# Residue replacements in a nanobody against a RelE/StbE-family toxin

The target is a type II toxin-antitoxin system mRNA interferase toxin of the RelE/StbE family, from Planctomycetia.

Target sequence: MAKLPNSFRSRNRTTKDFRDLFARLPRRIQELTRSACVLFDADPDHPSLRHHKLDDLKKASHLPDSFSVSITMQYRAIYFVDNNGINVWYWIGTHADCDTFTGKK

Starting nanobody, numbered sequentially along the chain shown: QVQLVESGGGLVQAGGSLRLSCTASGRTSSIDIMAWFRQAPGKEREFLATVLWDSGSAYYMDSVKGRFTISRDKGKNTVYLQMDSLKPEDTAVYYCTAWEGWPTGEGYWGQGTQVTVSS

Predicted structure:
Amino acid sequence: MAKLPNSFRSRNRTTKDFRDLFARLPRRIQELTRSACVLFDADPDHPSLRHHKLDDLKKASHLPDSFSVSITMQYRAIYFVDNNGINVWYWIGTHADCDTFTGKK
Amino acid sequence: QVQLVESGGGLVQAGGSLRLSCTASGRTSSIDIMAWFRQAPGKEREFLATVLWDSGSAYYMDSVKGRFTISRDKGKNTVYLQMDSLKPEDTAVYYCTAWEGWPTGEGYWGQGTQVTVSS
Repeated sequence: MAKLPNSFRSRNRTTKDFRDLFARLPRRIQELTRSACVLFDADPDHPSLRHHKLDDLKKASHLPDSFSVSITMQYRAIYFVDNNGINVWYWIGTHADCDTFTGKK
Repeated sequence: QVQLVESGGGLVQAGGSLRLSCTASGRTSSIDIMAWFRQAPGKEREFLATVLWDSGSAYYMDSVKGRFTISRDKGKNTVYLQMDSLKPEDTAVYYCTAWEGWPTGEGYWGQGTQVTVSS
């Protein structure tokens, strides 16, 4: 078995808008977001994250080339990758609000 | 830098219990979250549980919920995984990990401890 690296540096940052949305979430969802981010950093393709690229629908409010990750069945977070390869998290909310934000509703 | 050392693994019969420990050393004041993963031979690493360092709040994957309990002792810089009702499917190397705070911190892995559950 290949040896695991002893450490790695997180390649994520958040926007002010994300932090404002996050601060309004129920305390438990804030805690679950922190836990889900551990899983994301360790294994971004884990099925529970339902990690996928968002469609660039014309009515969507999200940025082009964005990705979605599940925090719970009811909450999702969205990021894009900047020119330096950093994941920039800019939206978090309920699954229903995510459908509106991404143009599915 | 943070170093992690797991202990408490071993051989146990199905239905038995084990308690794993993982002690952090080095720059431990920055630890935000600790977690347990495992890897069985020929399988991908499996995320099991997290505990938030500040609150002690825990999260569990469904595969272990109800059987495993994660906890921490801040004074000893140690995270625990209490494993009850063990099954042969739980046989794996168990890895401790520590995170300095998402999104910008570093993550660290321990070397692992073997757990073998016999029928």

Every structure and every change in binding described here is a computational model's prediction; none of it was observed in an experiment.

## Trp99 to Glu, Pro103 to Phe, Gly107 to Glu

This triple mutant, with all three replacements in CDR3, was predicted to bind far more weakly than the starting design, which remained the baseline. In the baseline, Trp99 packed against the target's Phe8, Val38, Asp41 and Ala42. Pro103 made a backbone hydrogen bond to Ser10 and touched Asn12, Arg13 and Thr14, while Gly107 paired backbone to backbone with Phe8. The mutant had no reliable modelled pose, so its new contacts are unknown. One likely problem is that Glu99 would put a negative charge near Asp41, but the three effects cannot be separated.

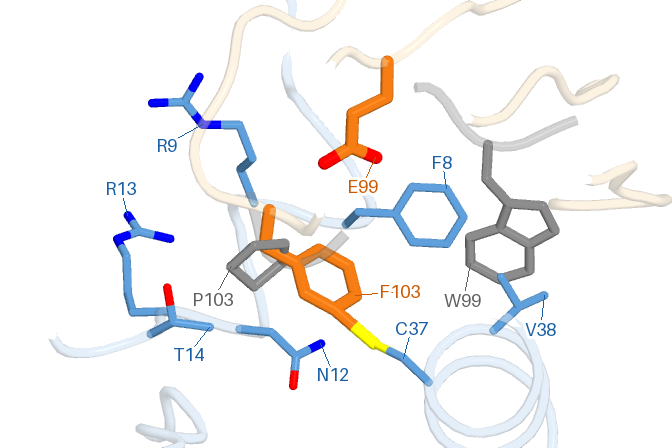
Close-up of Trp99 to Glu and Pro103 to Phe, with the old side chains in gray, the new ones in orange and target residues including Phe8, Asn12, Arg13 and Val38 in blue. These views use one predicted model apiece and draw its polar contacts as dashes; the text goes by what most predictions agree on, which may be fewer bonds.

## Trp99 to Glu, Gly107 to Asp

The double mutant was also predicted to bind far worse, and the baseline did not change. Pro103 was left alone this time, so its replacement is not needed for a loss of this size. Trp99 again gave up an aromatic surface for a negative charge, and Gly107, which paired with the backbone of Phe8, gained an acidic side chain. The model could not place this mutant with confidence either. Charge near Asp41 may again be part of the reason, though the share due to each replacement is unresolved.

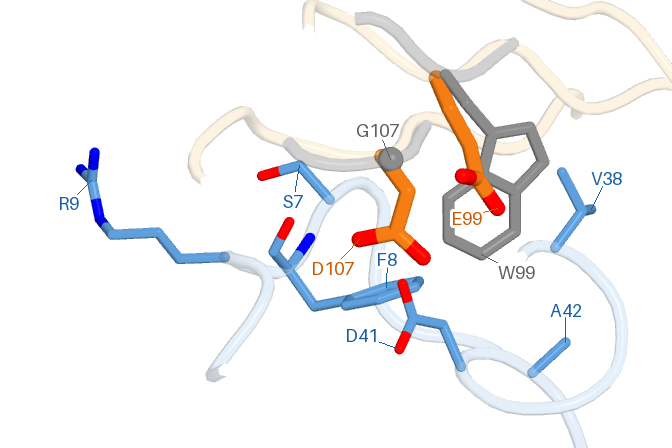
Close-up of Trp99 to Glu and Gly107 to Asp, laid onto the earlier design's pose, with Phe8, Val38, Asp41 and Ala42 among the target residues drawn.

## Ile33 to Leu, Ser57 to Asn, Trp99 to Tyr

Predicted affinity rose for this mutant, which became the new baseline. In CDR1, Leu33 kept the contacts of Ile33 with Arg34 and Val38. In CDR2, Asn57 kept the hydrogen bond of Ser57 to Glu31 and also packed against that residue. In CDR3, Tyr99 still lay on Phe8 and Val38, reached Cys37, and formed a hydrogen bond to Asp41. Elsewhere, Ser55 and Tyr59 gained hydrogen bonds to Glu31, while Thr50 lost its contact with Val38. The added polar contacts with two acidic target residues may explain the gain, but no single replacement can be credited.

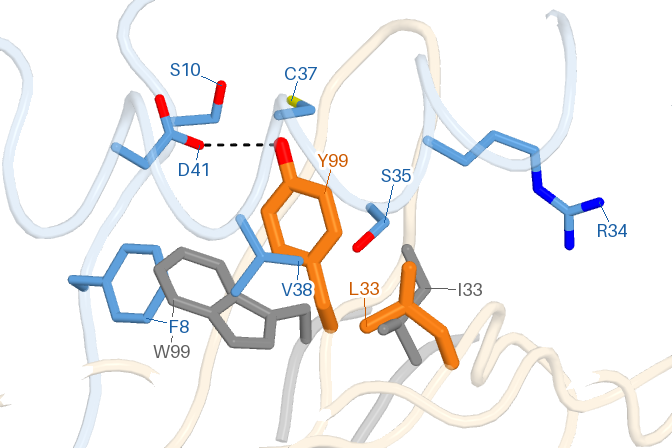
Close-up of Trp99 to Tyr and Ile33 to Leu, with Phe8, Arg34, Val38 and Asp41 among the target residues drawn.

## Thr97 to Tyr

This single replacement in CDR3 was predicted to destabilize the complex severely, so the baseline stood. Thr97 had only grazed the target's Phe8 and Val38. No trustworthy pose emerged for the mutant. Because Thr97 sat so close to the target while contributing little, the likeliest reason is size: tyrosine is much bulkier and may not fit there.

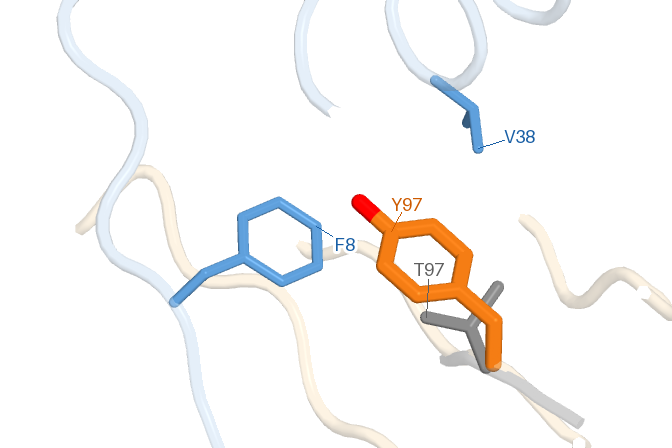
Close-up of Thr97 to Tyr, laid onto the earlier design's pose, with the target's Phe8 and Val38 drawn.

## Leu52 to Tyr, Tyr59 to Trp, Tyr108 to Asp

The triple mutant was predicted to bind worse, and the baseline was kept. In CDR2, Tyr52 gained hydrogen bonds to Glu31 and Ser35 but lost the packing of Leu52 on Arg34. Trp59 held on to Leu32 and touched Ser35, without the hydrogen bond Tyr59 had made to Glu31. In CDR3, Asp108 lost the contact of Tyr108 with Ser7. The whole binder also shifted, and Leu33 came away from Arg34 and Val38. New hydrogen bonds evidently did not make up for these losses in the model, but which replacement caused the shift is unclear.

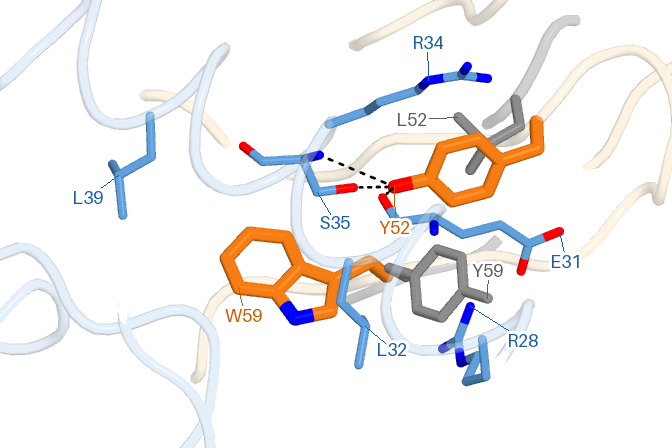
Close-up of Leu52 to Tyr and Tyr59 to Trp, with Glu31, Leu32, Arg34 and Ser35 among the target residues drawn.

## Asp54 to Trp

Predicted affinity fell sharply with this one CDR2 replacement, and the baseline was unchanged. Asp54 made a salt bridge with the target's Arg34, although it also sat near the like charge of Glu31. The mutant could not be placed reliably. Tryptophan is uncharged and cannot form that salt bridge, which probably matters more than any relief from the nearby Glu31.

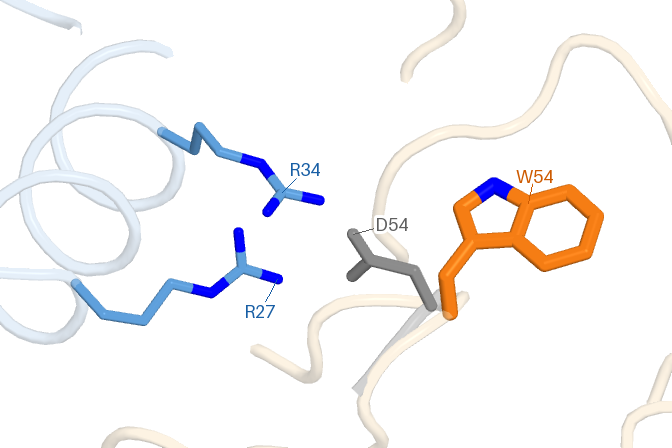
Close-up of Asp54 to Trp, laid onto the earlier design's pose, with the target's Arg27 and Arg34 drawn.

## Asp32 to Tyr

Here too a single replacement, in CDR1, was predicted to weaken binding greatly, leaving the baseline in place. Asp32 held Arg34 in two ways, through a salt bridge and through a hydrogen bond from its own backbone. No dependable pose was found for the mutant. Tyrosine carries no negative charge to pair with Arg34, and that is the simplest explanation for the loss.

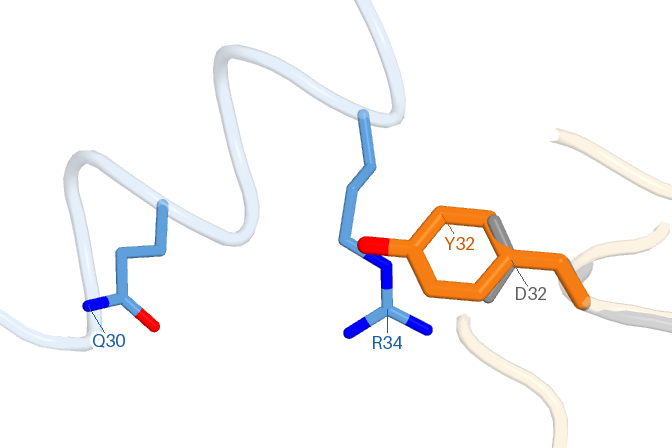
Close-up of Asp32 to Tyr, laid onto the earlier design's pose, with the target's Gln30 and Arg34 drawn.

## Tyr99 to Val

This mutant was predicted to bind about as well as the baseline, which was therefore retained. The contacts alone would have suggested a loss. Tyr99 had packed on Phe8, Cys37 and Val38 and hydrogen-bonded to Asp41, whereas Val99 only brushed Val38. The one gain was a contact between the framework residue Trp109 and Pro5, which may have offset part of the difference. The contacts do not fully explain why the prediction held level.

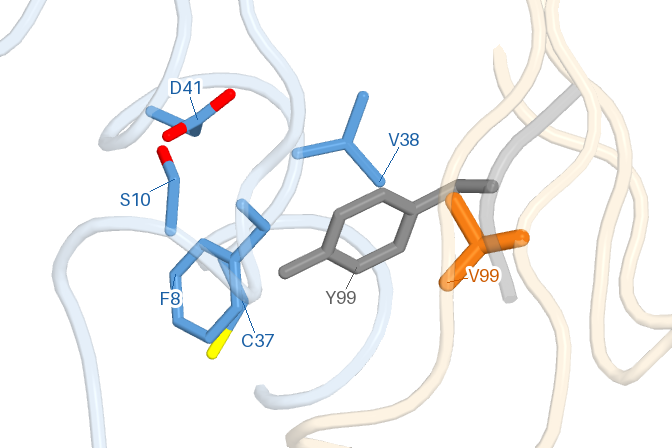
Close-up of Tyr99 to Val, with Phe8, Cys37, Val38 and Asp41 among the target residues drawn.

## Leu52 to Met, Pro103 to Gly

The double mutant was predicted to bind more tightly and became the new baseline. In CDR2, Met52 packed on Glu31 and Arg34 just as Leu52 had. In CDR3, Pro103 had made only slight contact with Asn12, Arg13 and Thr14, and Gly103 made no steady contact at all. Thr50 even lost its hydrogen bond to Ser35. Nothing in these contacts accounts for the improvement, and the two replacements were not tested apart.

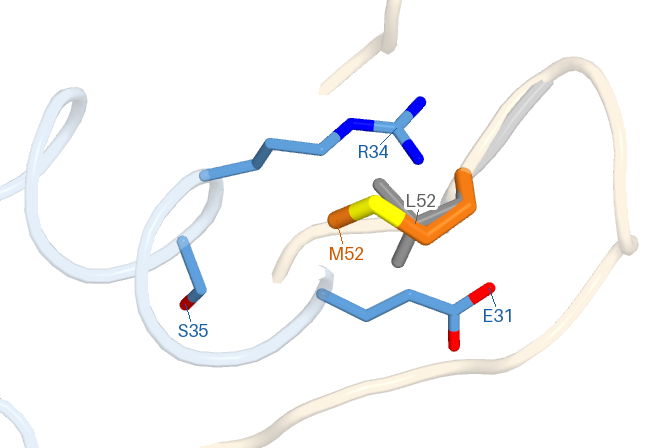
Close-up of Leu52 to Met, with the target's Glu31, Arg34 and Ser35 drawn.

## Ser55 to Asn, Gly105 to Ala, Gly107 to Arg

This triple mutant was predicted to bind far more weakly, so it was not carried forward. Ser55, in CDR2, had hydrogen-bonded to Glu31. In CDR3, Gly105 and Gly107 paired through their backbones with Ser10 and Phe8 on the target. With no confident placement, the fate of these contacts is unknown. Side chains added at the two glycines may have crowded the close backbone pairing, although the Ser55 replacement could also have contributed.

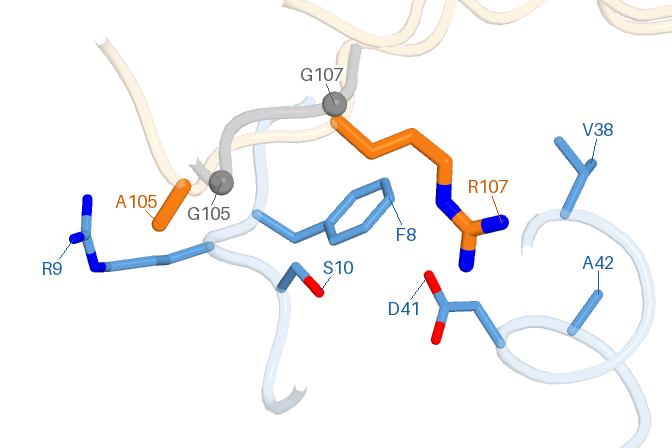
Close-up of Gly107 to Arg and Gly105 to Ala, laid onto the earlier design's pose, with Phe8, Arg9, Ser10 and Asp41 among the target residues drawn.

## Asp54 to Leu, Ser55 to Ala

With these two neighboring CDR2 replacements, the complex was predicted to be strongly destabilized, and the baseline stayed. Asp54 had its salt bridge with Arg34, and Ser55 its hydrogen bond to Glu31. Neither leucine nor alanine has a side chain capable of these interactions. That loss of polarity probably explains the result, though the model offered no firm pose to confirm it and the two contributions are mixed.

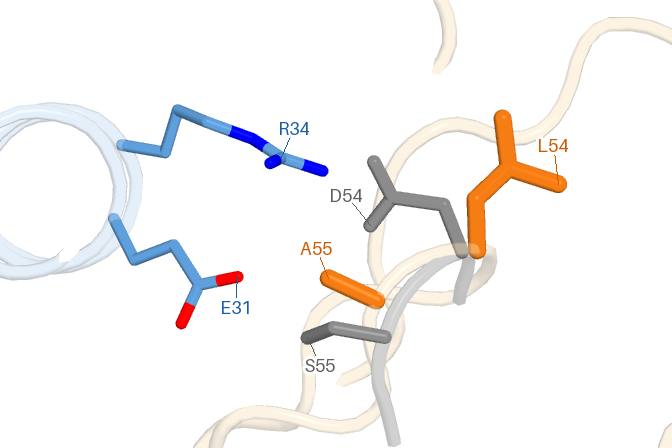
Close-up of Asp54 to Leu and Ser55 to Ala, laid onto the earlier design's pose, with the target's Glu31 and Arg34 drawn.

## Tyr99 to Arg

Predicted affinity rose with this single CDR3 replacement, and the mutant became the new baseline. Arg99 kept the packing of Tyr99 on Phe8 and Val38 and added a salt bridge with Asp41. Nearby, Thr50 regained a hydrogen bond to Ser35, Met52 touched Ser35, and Thr104 packed on Arg13. Opposite charge at Asp41 is the likely reason, and since nothing else was replaced, the predicted gain belongs to position 99.

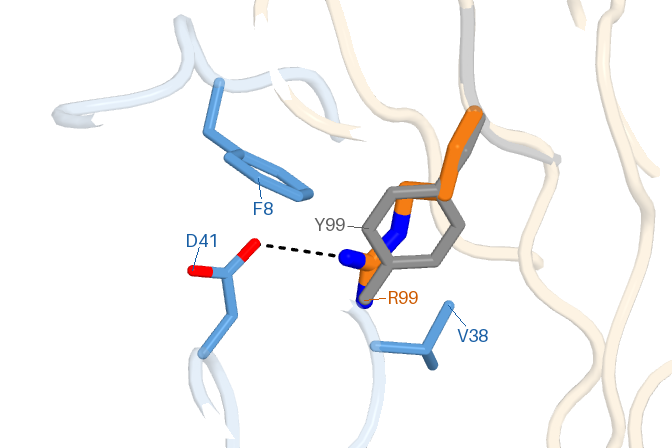
Close-up of Tyr99 to Arg, with the target's Phe8, Val38 and Asp41 drawn.

## Asp32 to Phe, Tyr59 to Arg

This double mutant was predicted to bind much worse, and the baseline was retained. Asp32 had its salt bridge and backbone hydrogen bond to Arg34, while Tyr59 hydrogen-bonded to Glu31 and packed on Glu31 and Leu32. The mutant's pose was too uncertain to read. Phenylalanine, like the tyrosine tried earlier at position 32, lacks the charge to pair with Arg34. What Arg59 did on its own cannot be told.

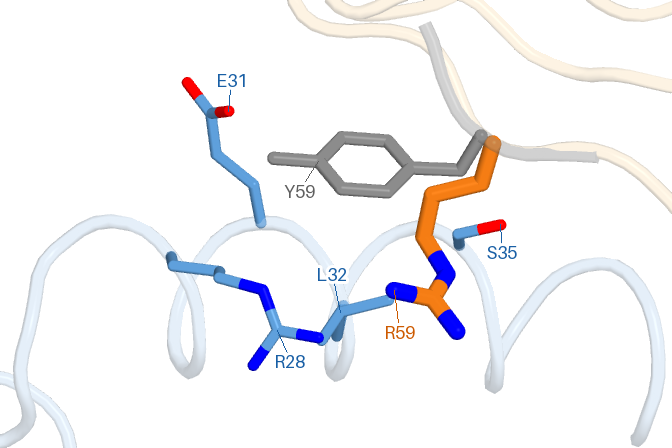
Close-up of Tyr59 to Arg, laid onto the earlier design's pose, with the target's Arg28, Glu31, Leu32 and Ser35 drawn.

## Tyr59 to Leu, Arg99 to Gly, Tyr108 to Val

The prediction for this triple mutant was far weaker binding, and the baseline did not move. Leu59 could not make the hydrogen bond of Tyr59 to Glu31, and Gly99 had no side chain to match the packing or the salt bridge of Arg99. Val108 replaced a tyrosine that rested on Ser7. No reliable pose was available. Removing so much side chain at once probably hurt, but the damage cannot be divided among the three.

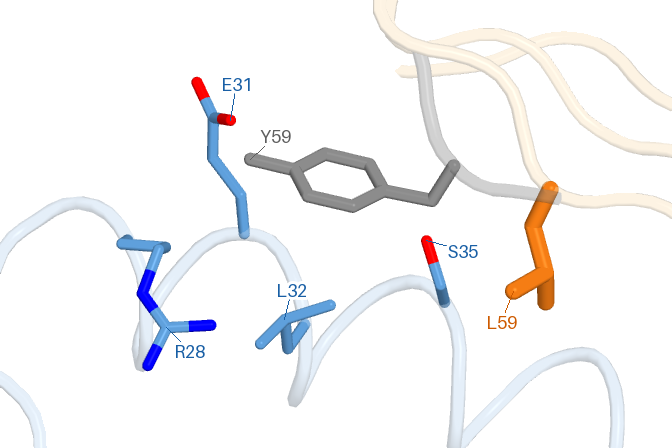
Close-up of Tyr59 to Leu, with the target's Arg28, Glu31, Leu32 and Ser35 drawn.

## Met52 to Ile

This single CDR2 replacement was predicted to bind far worse, so the baseline held. Unusually for so large a drop, the modelled pose was clear. Ile52 still packed on Glu31 and Arg34 and lost only the contact with Ser35, while framework residues Gln39, Tyr95 and Trp109 gained contacts with Met1 and Leu4. Isoleucine is stiffer and branched close to the backbone, which may suit this spot poorly, but the contacts do not explain the size of the loss.

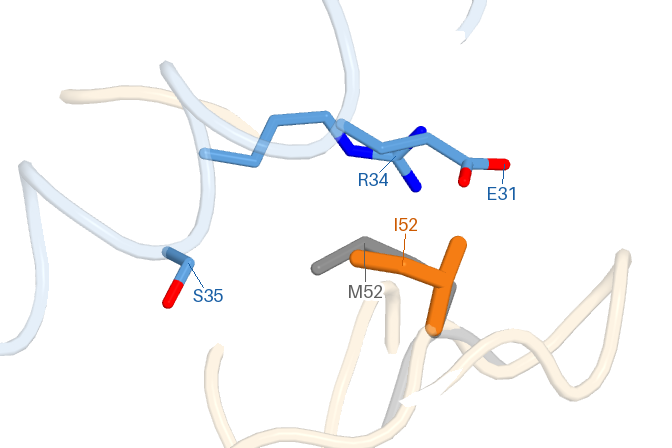
Close-up of Met52 to Ile, with the target's Glu31, Arg34 and Ser35 drawn.

## Thr50 to Ile, Ser55 to Leu, Gly107 to Tyr

The triple mutant was predicted to bind far more weakly than the baseline, which was kept. Two CDR2 hydrogen bonds were at stake, from Thr50 to Ser35 and from Ser55 to Glu31, along with the backbone pairing of Gly107 in CDR3 with Phe8. Isoleucine and leucine have no polar group with which to replace those side chains. This may be part of the cause, but the pose was unreliable and the effects are entangled.

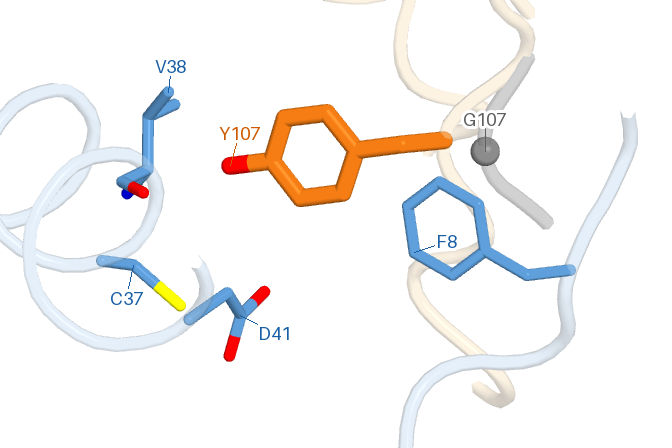
Close-up of Gly107 to Tyr, laid onto the earlier design's pose, with the target's Phe8, Cys37, Val38 and Asp41 drawn.

## Asp54 to Gln, Ser55 to Ala, Asn57 to Leu

These three CDR2 replacements together were predicted to destabilize the complex badly, and the baseline stood. Gln54 is polar but uncharged, so it could not restore the salt bridge with Arg34. Ala55 and Leu57 lacked the polar groups that Ser55 and Asn57 had used to hydrogen-bond to Glu31. The loss of polar and charged partners is a reasonable inference, without a trustworthy pose to test it or a way to rank the three.

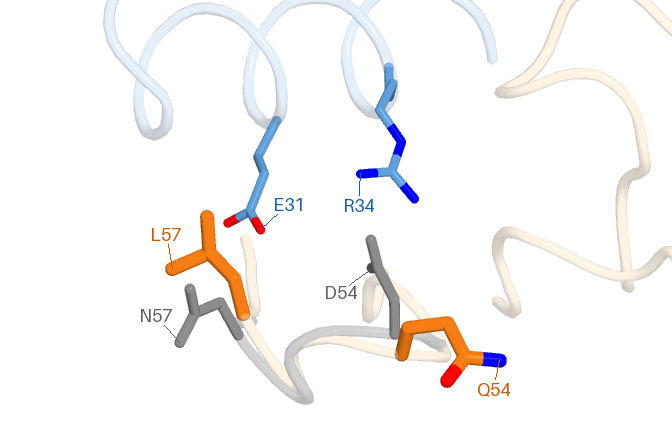
Close-up of Asn57 to Leu and Asp54 to Gln, laid onto the earlier design's pose, with the target's Glu31 and Arg34 drawn.

## Gly107 to Pro, Tyr108 to Ile

This CDR3 double mutant was predicted to bind far worse, and the baseline was not replaced. Gly107 had paired with the backbone of Phe8, and Tyr108 had packed on Ser7. Proline has no backbone N-H and is rigid, so it may have disrupted the pairing. No firm pose was obtained, and the part played by Ile108 is unknown.

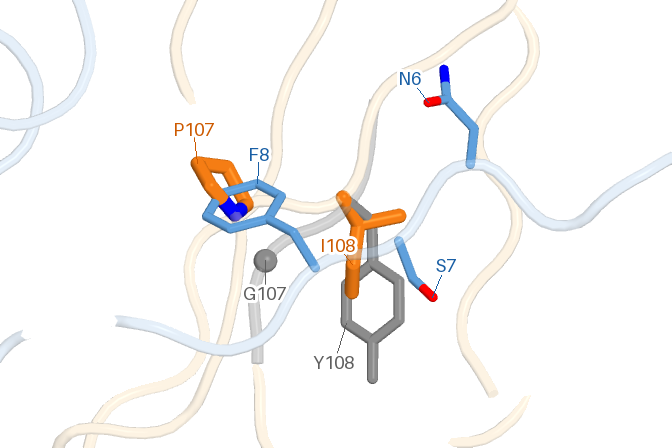
Close-up of Gly107 to Pro and Tyr108 to Ile, laid onto the earlier design's pose, with the target's Asn6, Ser7 and Phe8 drawn.

## The best design

The best design overall was the Tyr99 to Arg mutant, predicted to bind far better than the starting nanobody. It differs from the start by Ile33 to Leu, Leu52 to Met, Ser57 to Asn, Trp99 to Arg and Pro103 to Gly.

Final sequence: QVQLVESGGGLVQAGGSLRLSCTASGRTSSIDLMAWFRQAPGKEREFLATVMWDSGNAYYMDSVKGRFTISRDKGKNTVYLQMDSLKPEDTAVYYCTAREGWGTGEGYWGQGTQVTVSS

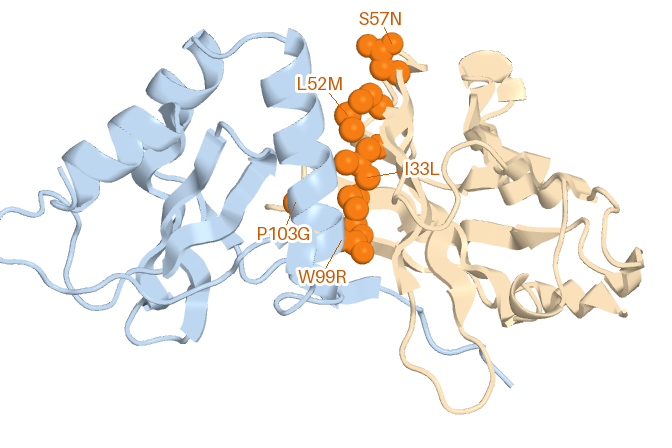
The whole final complex, with the target in pale blue, the binder in pale orange and the side chains that differ from the start as orange spheres.

## What this target wants from a binder

The predictions favor negative charge facing the target's Arg34. Asp32 and Asp54 both supply it, and single replacements by uncharged aromatics at either position were predicted to be very costly. Around Glu31, they favor small or polar hydrogen-bonding side chains, as with Ser55, Asn57 and Tyr59. Support there is weaker, because those positions were only ever changed in combinations.

Position 99 faces both a greasy patch, Phe8 and Val38, and the acidic Asp41. Arginine serves both and is the best-supported choice. Tyrosine and valine were predicted to be about equal to each other, and glutamate appeared only in mutants that fared far worse. At position 52, a flexible, unbranched methionine is favored over isoleucine, while its advantage over leucine was seen only alongside Pro103 to Gly.

Gly105 and Gly107 meet the target through their backbones, and the predictions favor leaving them as glycine. Every mutant with a replacement at position 107 was predicted to be far worse, whether the new residue was acidic, basic, aromatic or proline, though never in isolation. Finally, bulk at position 97 is best avoided, since tyrosine alone was predicted to undo binding there.